# Reading the interface of a nanobody against a STAS/SEC14 domain protein

The surface this nanobody covers lies near the C-terminus of its target, a bacterial STAS/SEC14 domain-containing protein. A helix presents aromatic and aliphatic side chains, bordered by aspartates, a polar tail and a loop from early in the chain. All the structures and binding effects discussed here are computed, not measured.

Target sequence: MSYQIQVSKDGTYIIGKITGELTRDTAQQLAKEYAEMIESTGIKRILNDVRGVRDQMSTIGAYDYAYKDVKSIGLPRDIRAAILADEGDRSHHFQETVAHNAGYLVKVFHSFDQAILWLFDSKAC

Starting nanobody: EVQLVESGGGLVQAGESLRLSCAASGSTSNILMMGWYRQPPGKQREGVAAITKGDTTLYAESVKGRFAISKANAKNTVYLQMNSLRPEDTAVYYCKVLTPRNSYWGQGTQVTVSS

This is the structural model for those sequences.
């Protein structure tokens, strides 16, 4: 198991903690579980904690993930997703850009507090 | 429904302090988070500080060590103590309350810090 997903203790966002390699296959599995949890809980704020993990997706794999896999899985377009990465880790930057261009609200942070504050800067839950 | 009453803004000089208050009334039994956001002139709104139902505090990096958030649960009131104010803290400050169904925003209070 290369990730764990849970609802935050206060019930206000979903946390995905990634501990293994971040590949297209792992990202696809993670997105399926996010979609299920969003459906069951109604929570659309997502924290992807990727500290300690490098994004190893190829350029083509990241593009296919953002444009094909996410659409196929049915991940809602109105989610707000923060990527929490280590200071100086630039490996997640491409996925942020491609996901944003695919119509998802995604942003990379290096501070937990700022990621959470940004997640809650929305109109509704 | 939740109604928010903000107070405490104003004009101060750099290095001085202000304390913002936001009192929530109405359907307040299920408040999950209370916090402060600000919109500097000509810029996008940004998060400043928040406190959760479980008393976890969150701060923007730019205010850590200078601002302190706290709450009085009996009054459903959140406070933002703003110390060592700088001109770049000038903004309209908005209170925010999150419930399971909705988020609610205050009307905003102006904070202006002159040099």
């Amino acid at each position: 198991m290369s990730y764990q997903i849970q609802v935050s203790k206060d019930g206000t966002y979903i946390i995905g903690k990634i501990t293994g390699e971040l590949t297209r296959d792992t990202a696809q599995q993670l997105a399926k579980e996010y979609a299920e949890m969003i459906e069951s809980t109604g929570i659309k704020r997502i924290l992807n904690d990727v500290r300690g993990v490098r994004d190893q997706m190829s350029t083509i794999g990241a593009y296919d993930y953002a444009y094909k896999d996410v659409k196929s899985i049915g991940l809602p377009r109105d989610i707000r997703a923060a990527i929490l990465a280590d200071e100086g880790d630039r490996s997640h930057h491409f996925q942020e850009t491609v996901a944003h261009n695919a119509g998802y609200l995604v942003k990379v942070f290096h501070s937990f507090d700022q990621a959470i504050l940004w997640l809650f800067d929305s109109k509704a839950c | 429904e939740v109604q928010l009453v903000e107070s405490g803004g104003g004009l101060v000089q750099a290095g001085e302090s202000l304390r913002l208050s936001c009192a929530a009334s109405g359907s307040t039994s299920n408040i999950l988070m209370m916090g402060w956001y600000r919109q500097p002139p000509g810029k996008q709104r940004e998060g400043v500080a928040a406190i959760t139902k479980g008393d976890t505090t969150l701060y923007a990096e730019s205010v850590k060590g200078r601002f302190a958030i706290s709450k009085a649960n009996a009054k459903n009131t959140v406070y933002l103590q703003m110390n060592s104010l700088r001109p770049e803290d000038t903004a309209v400050y908005y209170c925010k309350v999150l419930t399971p169904r909705n988020s609610y925003w205050g009307q905003g209070t102006q904070v202006t810090v002159s040099s």

Numbering is sequential along each chain and follows no antibody scheme. Mutated residues always belong to the binder. Each step modifies the current lead, the best design so far, and its mutations carry forward only where stated.

## Thr52Gln + Thr57Leu

Problem: What does Thr52Gln + Thr57Leu do to target engagement?

Solution: Probably nothing, by prediction. In CDR2, the longer Gln52 hydrogen-bonds to target Asp10, which threonine only grazes, while position 57 stays at the fringe of target Asp113. An exposed hydrogen bond may simply replace one with water.

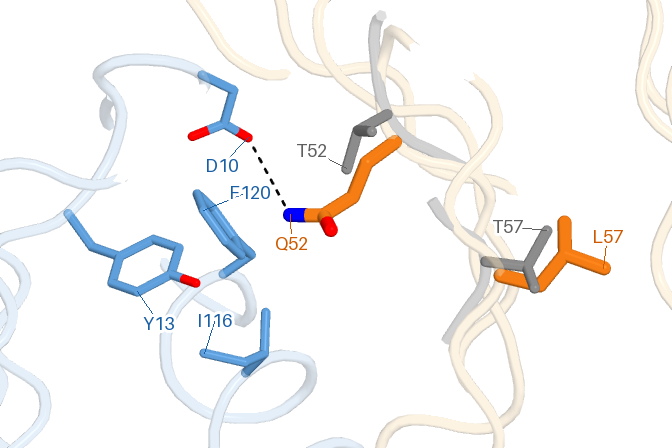
Thr52Gln + Thr57Leu near target Asp10, Tyr13, Ile116 and Phe120, with old side chains gray, new ones orange and target residues blue. The close-ups each come from a single predicted structure, whose polar contacts are dashed; the description keeps to bonds found in a majority of the models.

## Leu58Met

Problem: Would we regret ordering Leu58Met?

Solution: Probably; predicted binding gets worse. Leu58 in CDR2 rests against target Phe112, Asp113 and Ile116, whereas the methionine variant cannot be placed reliably. A flexible, unbranched chain may fit this helix less well.

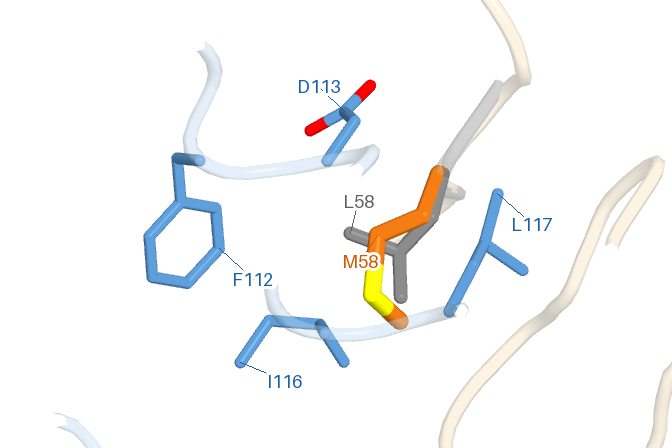
Leu58Met beside target Phe112, Asp113, Ile116 and Leu117.

## Met33Arg + Leu58Tyr + Arg101Tyr

Problem: Does binding get worse or better with Met33Arg + Leu58Tyr + Arg101Tyr?

Solution: Far worse, the prediction says, and no dependable pose emerges. In the current lead, Met33 in CDR1 lies against target Phe120, Leu58 meets the helix, and Arg101 in CDR3 has no lasting contact. Charge beside Phe120 could be costly, but this step cannot apportion blame.

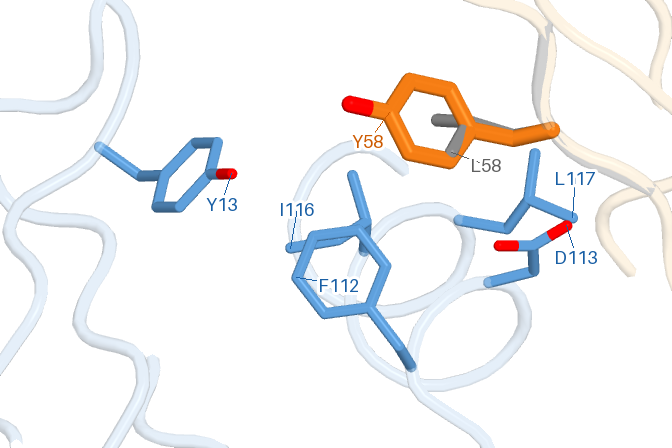
Leu58Tyr laid onto the earlier pose, near target Phe112, Asp113, Ile116 and Leu117.

## Leu58Tyr

Problem: Would you expect Leu58Tyr alone to help?

Solution: Yes, it is predicted to help, and this becomes the current lead. Tyrosine keeps leucine's contacts with target Phe112, Asp113 and Ile116 and also reaches Leu117. The broad ring plausibly covers the helix better. The previous loss therefore points to Met33Arg, Arg101Tyr or the combination.

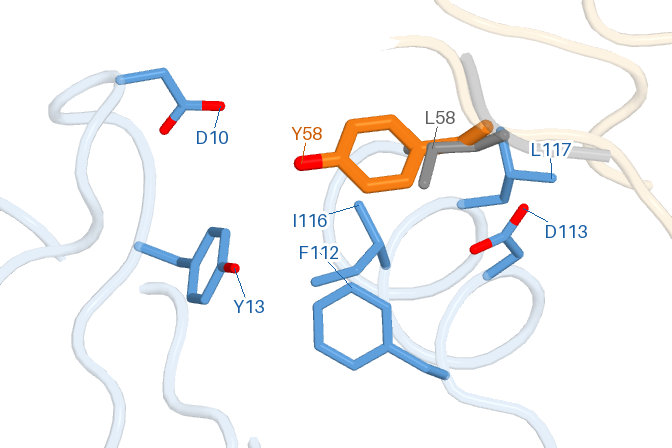
Leu58Tyr beside target Phe112, Asp113, Ile116 and Leu117.

## Met33Ile + Tyr58Met + Asn102Pro

Problem: Does binding rise after Met33Ile + Tyr58Met + Asn102Pro?

Solution: No, predicted binding falls steeply, leaving the pose uncertain. The ring on the target helix disappears, the partner of target Phe120 changes shape, and proline constrains CDR3 where Asn102 brushes target Cys125. Methionine at 58 is a reasonable suspect, having already fared poorly alone.

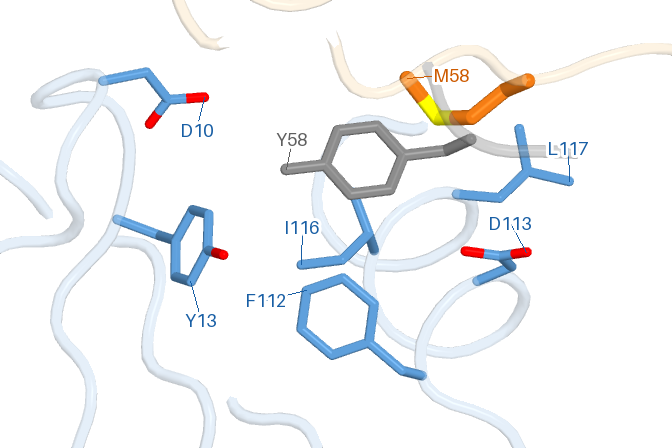
Tyr58Met near target Phe112, Asp113, Ile116 and Leu117.

## Leu32Gly + Tyr58Ser

Problem: What consequence do you predict for Leu32Gly + Tyr58Ser?

Solution: Much weaker computed engagement, with no trustworthy pose. Leu32 in CDR1 leans on target Thr12 and Tyr58 spans the helix. Glycine and serine are presumably too small to replace that packing.

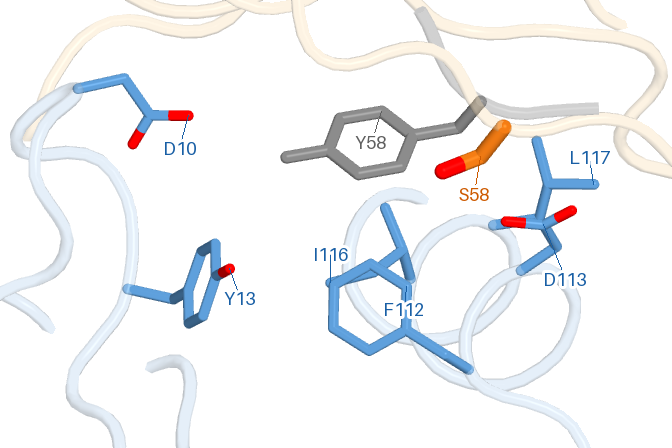
Tyr58Ser near target Phe112, Asp113, Ile116 and Leu117.

## Met33Arg + Tyr58Lys + Asn102Gly

Problem: Is Met33Arg + Tyr58Lys + Asn102Gly an order we would regret?

Solution: Probably; modelled binding worsens, and the nanobody sits differently. Arg33 and Lys58 leave target Phe120 and its helix to form salt bridges with target Glu39. Arg33 also meets target Glu36, and Gly102 makes a backbone hydrogen bond with target Ile5. These polar contacts apparently fail to repay the lost packing.

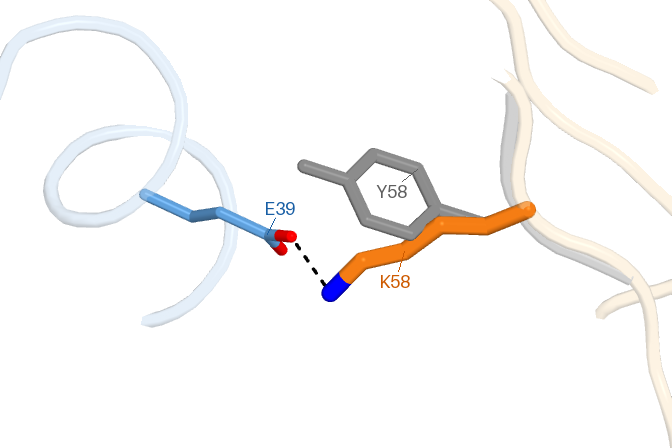
Tyr58Lys near target Glu39, with the old binder laid onto the new pose.

## Thr52Arg

Problem: Can you tell me whether Thr52Arg makes binding worse or better?

Solution: Worse, by prediction. Thr52 rests against target Asp10 in the current lead; arginine forms a salt bridge there and a hydrogen bond to target Thr12. However, binder Leu98 loses its packing against target Arg45. That loss, or the cost of immobilizing a long side chain, may outweigh the new bonds.

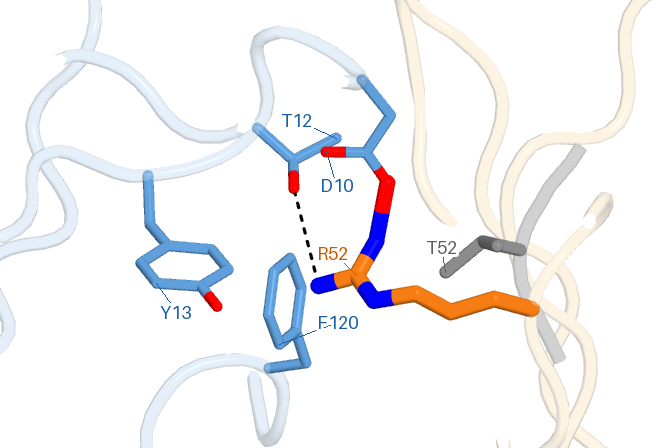
Thr52Arg beside target Asp10, Thr12, Tyr13 and Phe120.

## Leu32Phe + Thr57Asp + Ser103Arg

Problem: Should Leu32Phe + Thr57Asp + Ser103Arg help the binder engage?

Solution: No, it is expected to hinder engagement severely. Phe32 still meets target Thr12, and Arg103 in CDR3 presses on target Ser122, which serine only skims. Binder Leu98 again loses target Arg45. Asp57 also brings like charge toward target Asp113, but that contact is faint, and the size of the loss remains unexplained.

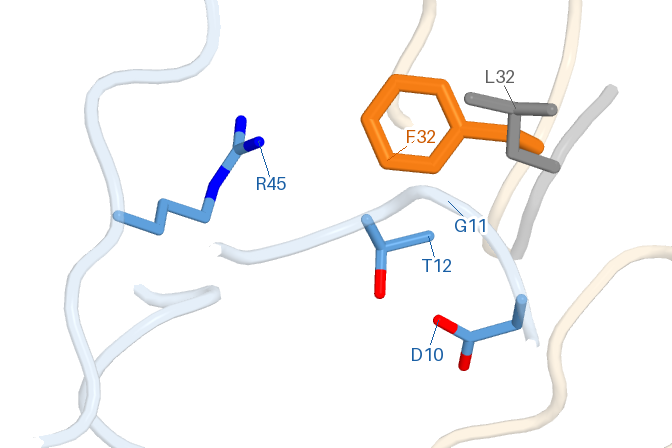
Leu32Phe near target Asp10, Gly11, Thr12 and Arg45.

## Thr52Asn + Leu98Tyr

Problem: What happens to engagement with Thr52Asn + Leu98Tyr?

Solution: Essentially no change is predicted. Asn52 adds a hydrogen bond to target Asp10. In CDR3, Tyr98 keeps target Phe120 but gives up target Arg45, while binder Tyr37 gains a hydrogen bond to the Phe120 backbone. Gains and losses may cancel.

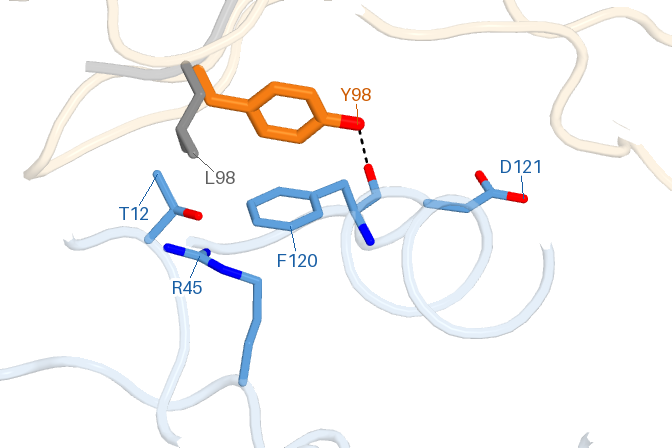
Leu98Tyr among target Thr12, Arg45, Phe120 and Asp121.

## Thr57Leu + Lys96Asp + Ser103Trp

Problem: Would you regret ordering Thr57Leu + Lys96Asp + Ser103Trp?

Solution: Probably; predicted binding is far worse and the pose unresolved. Lys96 in CDR3 donates hydrogen bonds to the target backbone at Phe120 and Ser122, which an aspartate side chain cannot do. Tryptophan may also crowd the target's tail. Leu57, tolerated earlier, is a less likely cause.

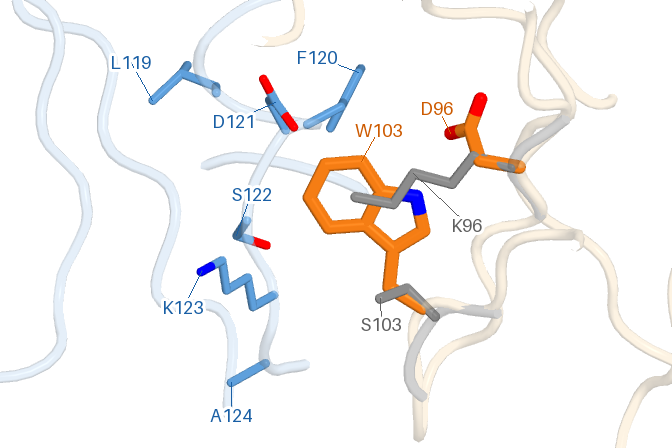
Lys96Asp + Ser103Trp laid onto the earlier pose, along target Leu119 to Ala124.

## Arg101Tyr + Asn102Gln

Problem: Is binding better or worse with Arg101Tyr + Asn102Gln?

Solution: Worse, as computed. Both CDR3 positions only brush target Cys125, before and after, so the contacts do not explain the decline.

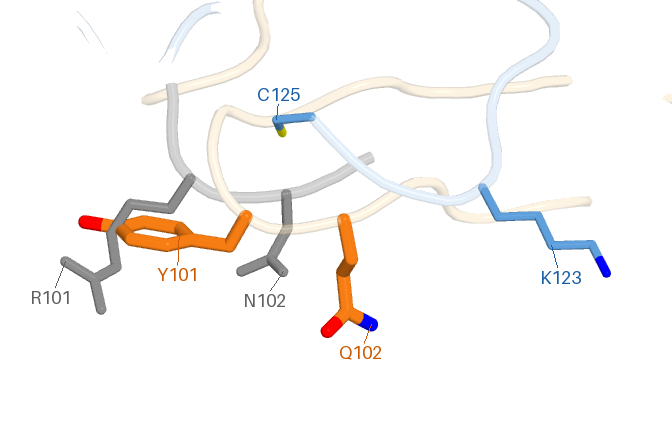
Arg101Tyr + Asn102Gln near target Lys123 and Cys125.

## Leu32Gly + Asn102Gln

Problem: Would you expect Leu32Gly + Asn102Gln to aid engagement?

Solution: No, it is predicted to hinder it. Glycine gives up the packing on target Thr12, and Gln102 merely grazes target Lys123 and Ala124. Binder Tyr58 gains target Phe120, evidently without making up the difference. The missing leucine may matter, though Gln102 also features in the previous loss.

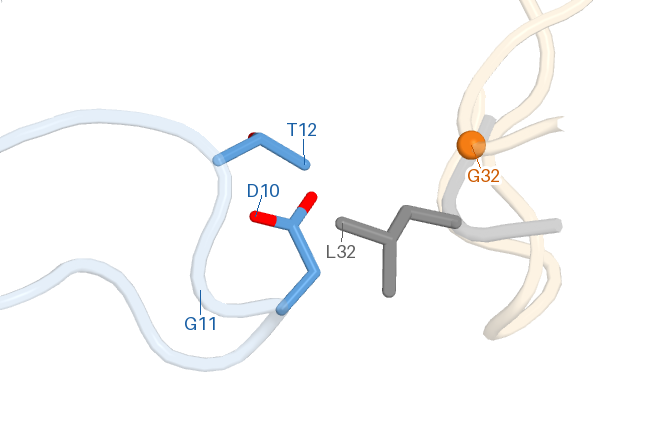
Leu32Gly beside target Asp10, Gly11 and Thr12.

## Thr56Arg + Tyr59Leu + Ser103Glu

Problem: Can you determine whether binding rises after Thr56Arg + Tyr59Leu + Ser103Glu?

Solution: Yes, predicted binding rises, and all three mutations enter the current lead. In CDR2, Arg56 just reaches target Phe112, and position 59 keeps its hydrogen bond to target Asp113, which uses the binder's backbone. Glu103 turns a glancing contact with target Ser122 into packing. That closer fit may help, but no mutation is isolated here.

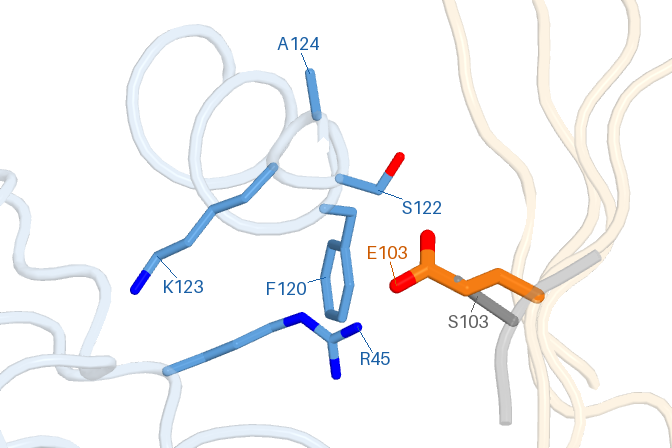
Ser103Glu near target Arg45, Phe120, Ser122 and Lys123.

## Tyr58Met + Leu59Glu + Leu98Arg

Problem: What do you predict for Tyr58Met + Leu59Glu + Leu98Arg?

Solution: Far weaker modelled engagement, without a credible pose. The variant removes the ring from the target helix, puts an acid near target Asp113 and replaces a nonpolar partner of target Phe120 with a charged one. Any of these could contribute.

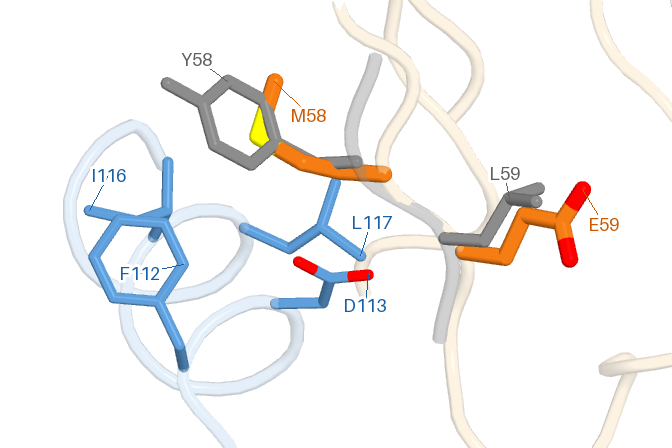
Tyr58Met + Leu59Glu beside target Phe112, Asp113, Ile116 and Leu117.

## Met33Ile + Lys96Met

Problem: Is Met33Ile + Lys96Met something we would regret ordering?

Solution: No, it improves predicted binding, and both mutations join the current lead. Ile33 keeps target Phe120 and adds Thr12. Met96 surrenders a hydrogen bond to the Phe120 backbone but removes a positive charge close to target Arg45. Binder Tyr58 and Glu61 gain packing on target Phe120 and Gln114 respectively, although binder Glu103 now sits near the like-charged target Asp121. Less repulsion at 96 and better packing are both plausible causes, and this step cannot separate them.

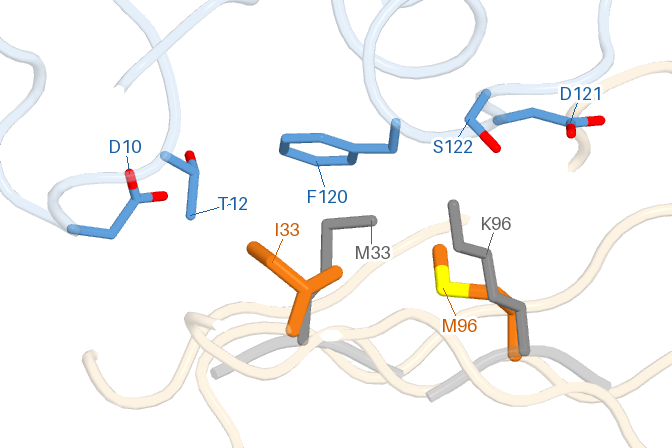
Met33Ile + Lys96Met near target Thr12, Phe120, Asp121 and Ser122.

## Lys53Arg

Problem: Does Lys53Arg make binding worse or better?

Solution: Most likely neither, by prediction. This CDR2 position keeps its charge, and neither side chain holds a contact with the target.

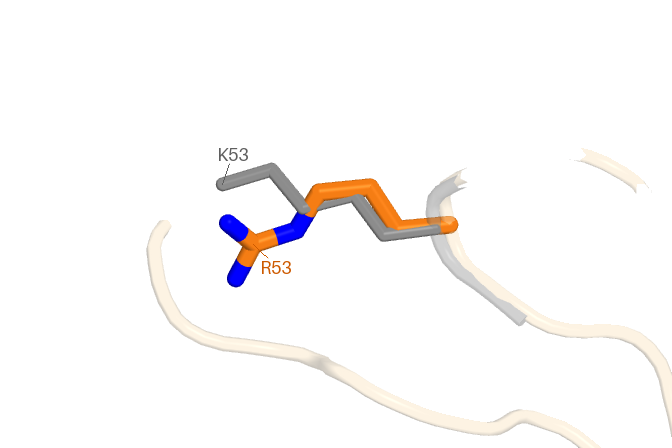
Lys53Arg, with no target residue close enough to draw.

## Leu59Tyr

Problem: Would you expect Leu59Tyr to help?

Solution: No, modelled engagement seems unaffected, and leucine stays. Either residue supplies the backbone hydrogen bond to target Asp113. This reversal suggests that the earlier triple gain owes more to Arg56, Glu103 or both.

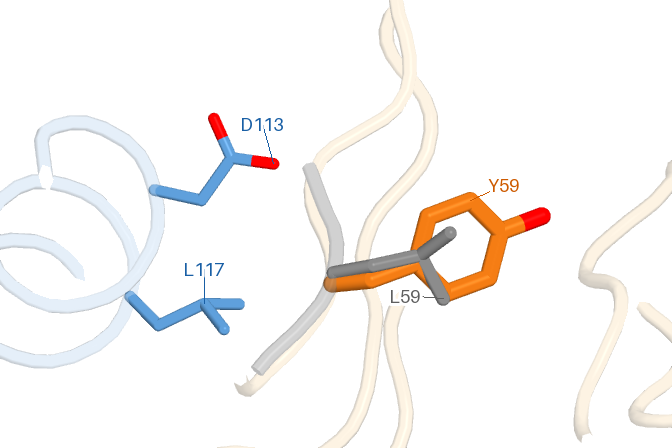
Leu59Tyr beside target Asp113 and Leu117.

## Leu98Arg + Glu103Asp

Problem: Does binding rise after Leu98Arg + Glu103Asp?

Solution: No, computed binding falls. Arg98 retains target Phe120 and hydrogen-bonds to its backbone, but loses target Thr12 and brings positive charge against target Arg45. Asp103 forms a salt bridge with that arginine, and binder Tyr37 and Trp105 gain hydrogen bonds to the target's tail. Repulsion and lost packing at 98 may outweigh these additions.

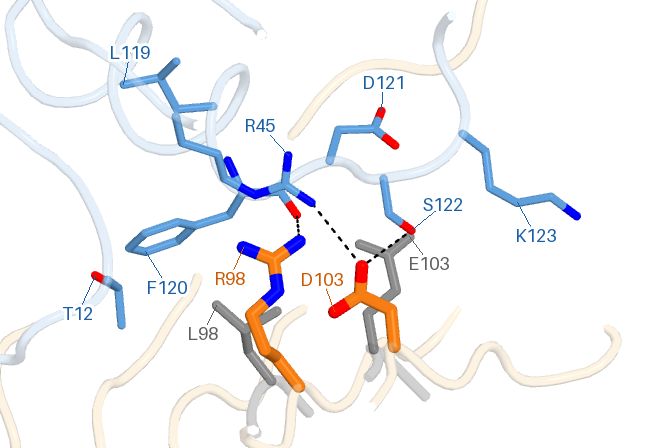
Leu98Arg + Glu103Asp among target Thr12, Arg45, Phe120 and Ser122.

## What this target wants

The best design overall carries Met33Ile + Thr56Arg + Leu58Tyr + Tyr59Leu + Lys96Met + Ser103Glu. It is predicted to bind far better than the starting nanobody, with a confidently modelled interface.

Final nanobody: EVQLVESGGGLVQAGESLRLSCAASGSTSNILIMGWYRQPPGKQREGVAAITKGDRTYLAESVKGRFAISKANAKNTVYLQMNSLRPEDTAVYYCMVLTPRNEYWGQGTQVTVSS

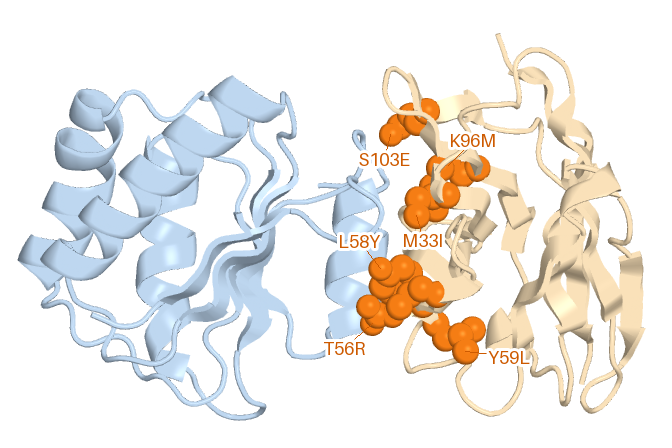
The final complex, with the target pale blue, the binder pale orange and side chains that differ from the start as orange spheres.

The predictions favor nonpolar cover over the target helix from Phe112 to Phe120. Binder Tyr58 has the clearest support, since it improves the design on its own. Ile33, Ala50 and Leu98 gather around target Phe120, and Leu32 covers target Thr12. Neutral Met96 is favored in company with Ile33, and Glu103, against target Ser122, in company with Arg56.

Polar contacts line the rim. Binder Lys64 and the backbone at 59 hold target Asp113, binder Arg45 pairs with target Asp121, binder Glu61 meets target Ser111 and Gln114, and binder Tyr37 bonds to the backbone of target Leu117. Binder position 53 accepts lysine or arginine, and 59 leucine or tyrosine.

The predictions disfavor methionine at 58 and arginine at 52. On the less direct evidence of combined mutations, they also discourage shrinking 32 or 58, putting positive charge at 33, 58 or 98, and placing aspartate at 96. On this surface, they favor preserving the packing over trading it for extra hydrogen bonds or salt bridges.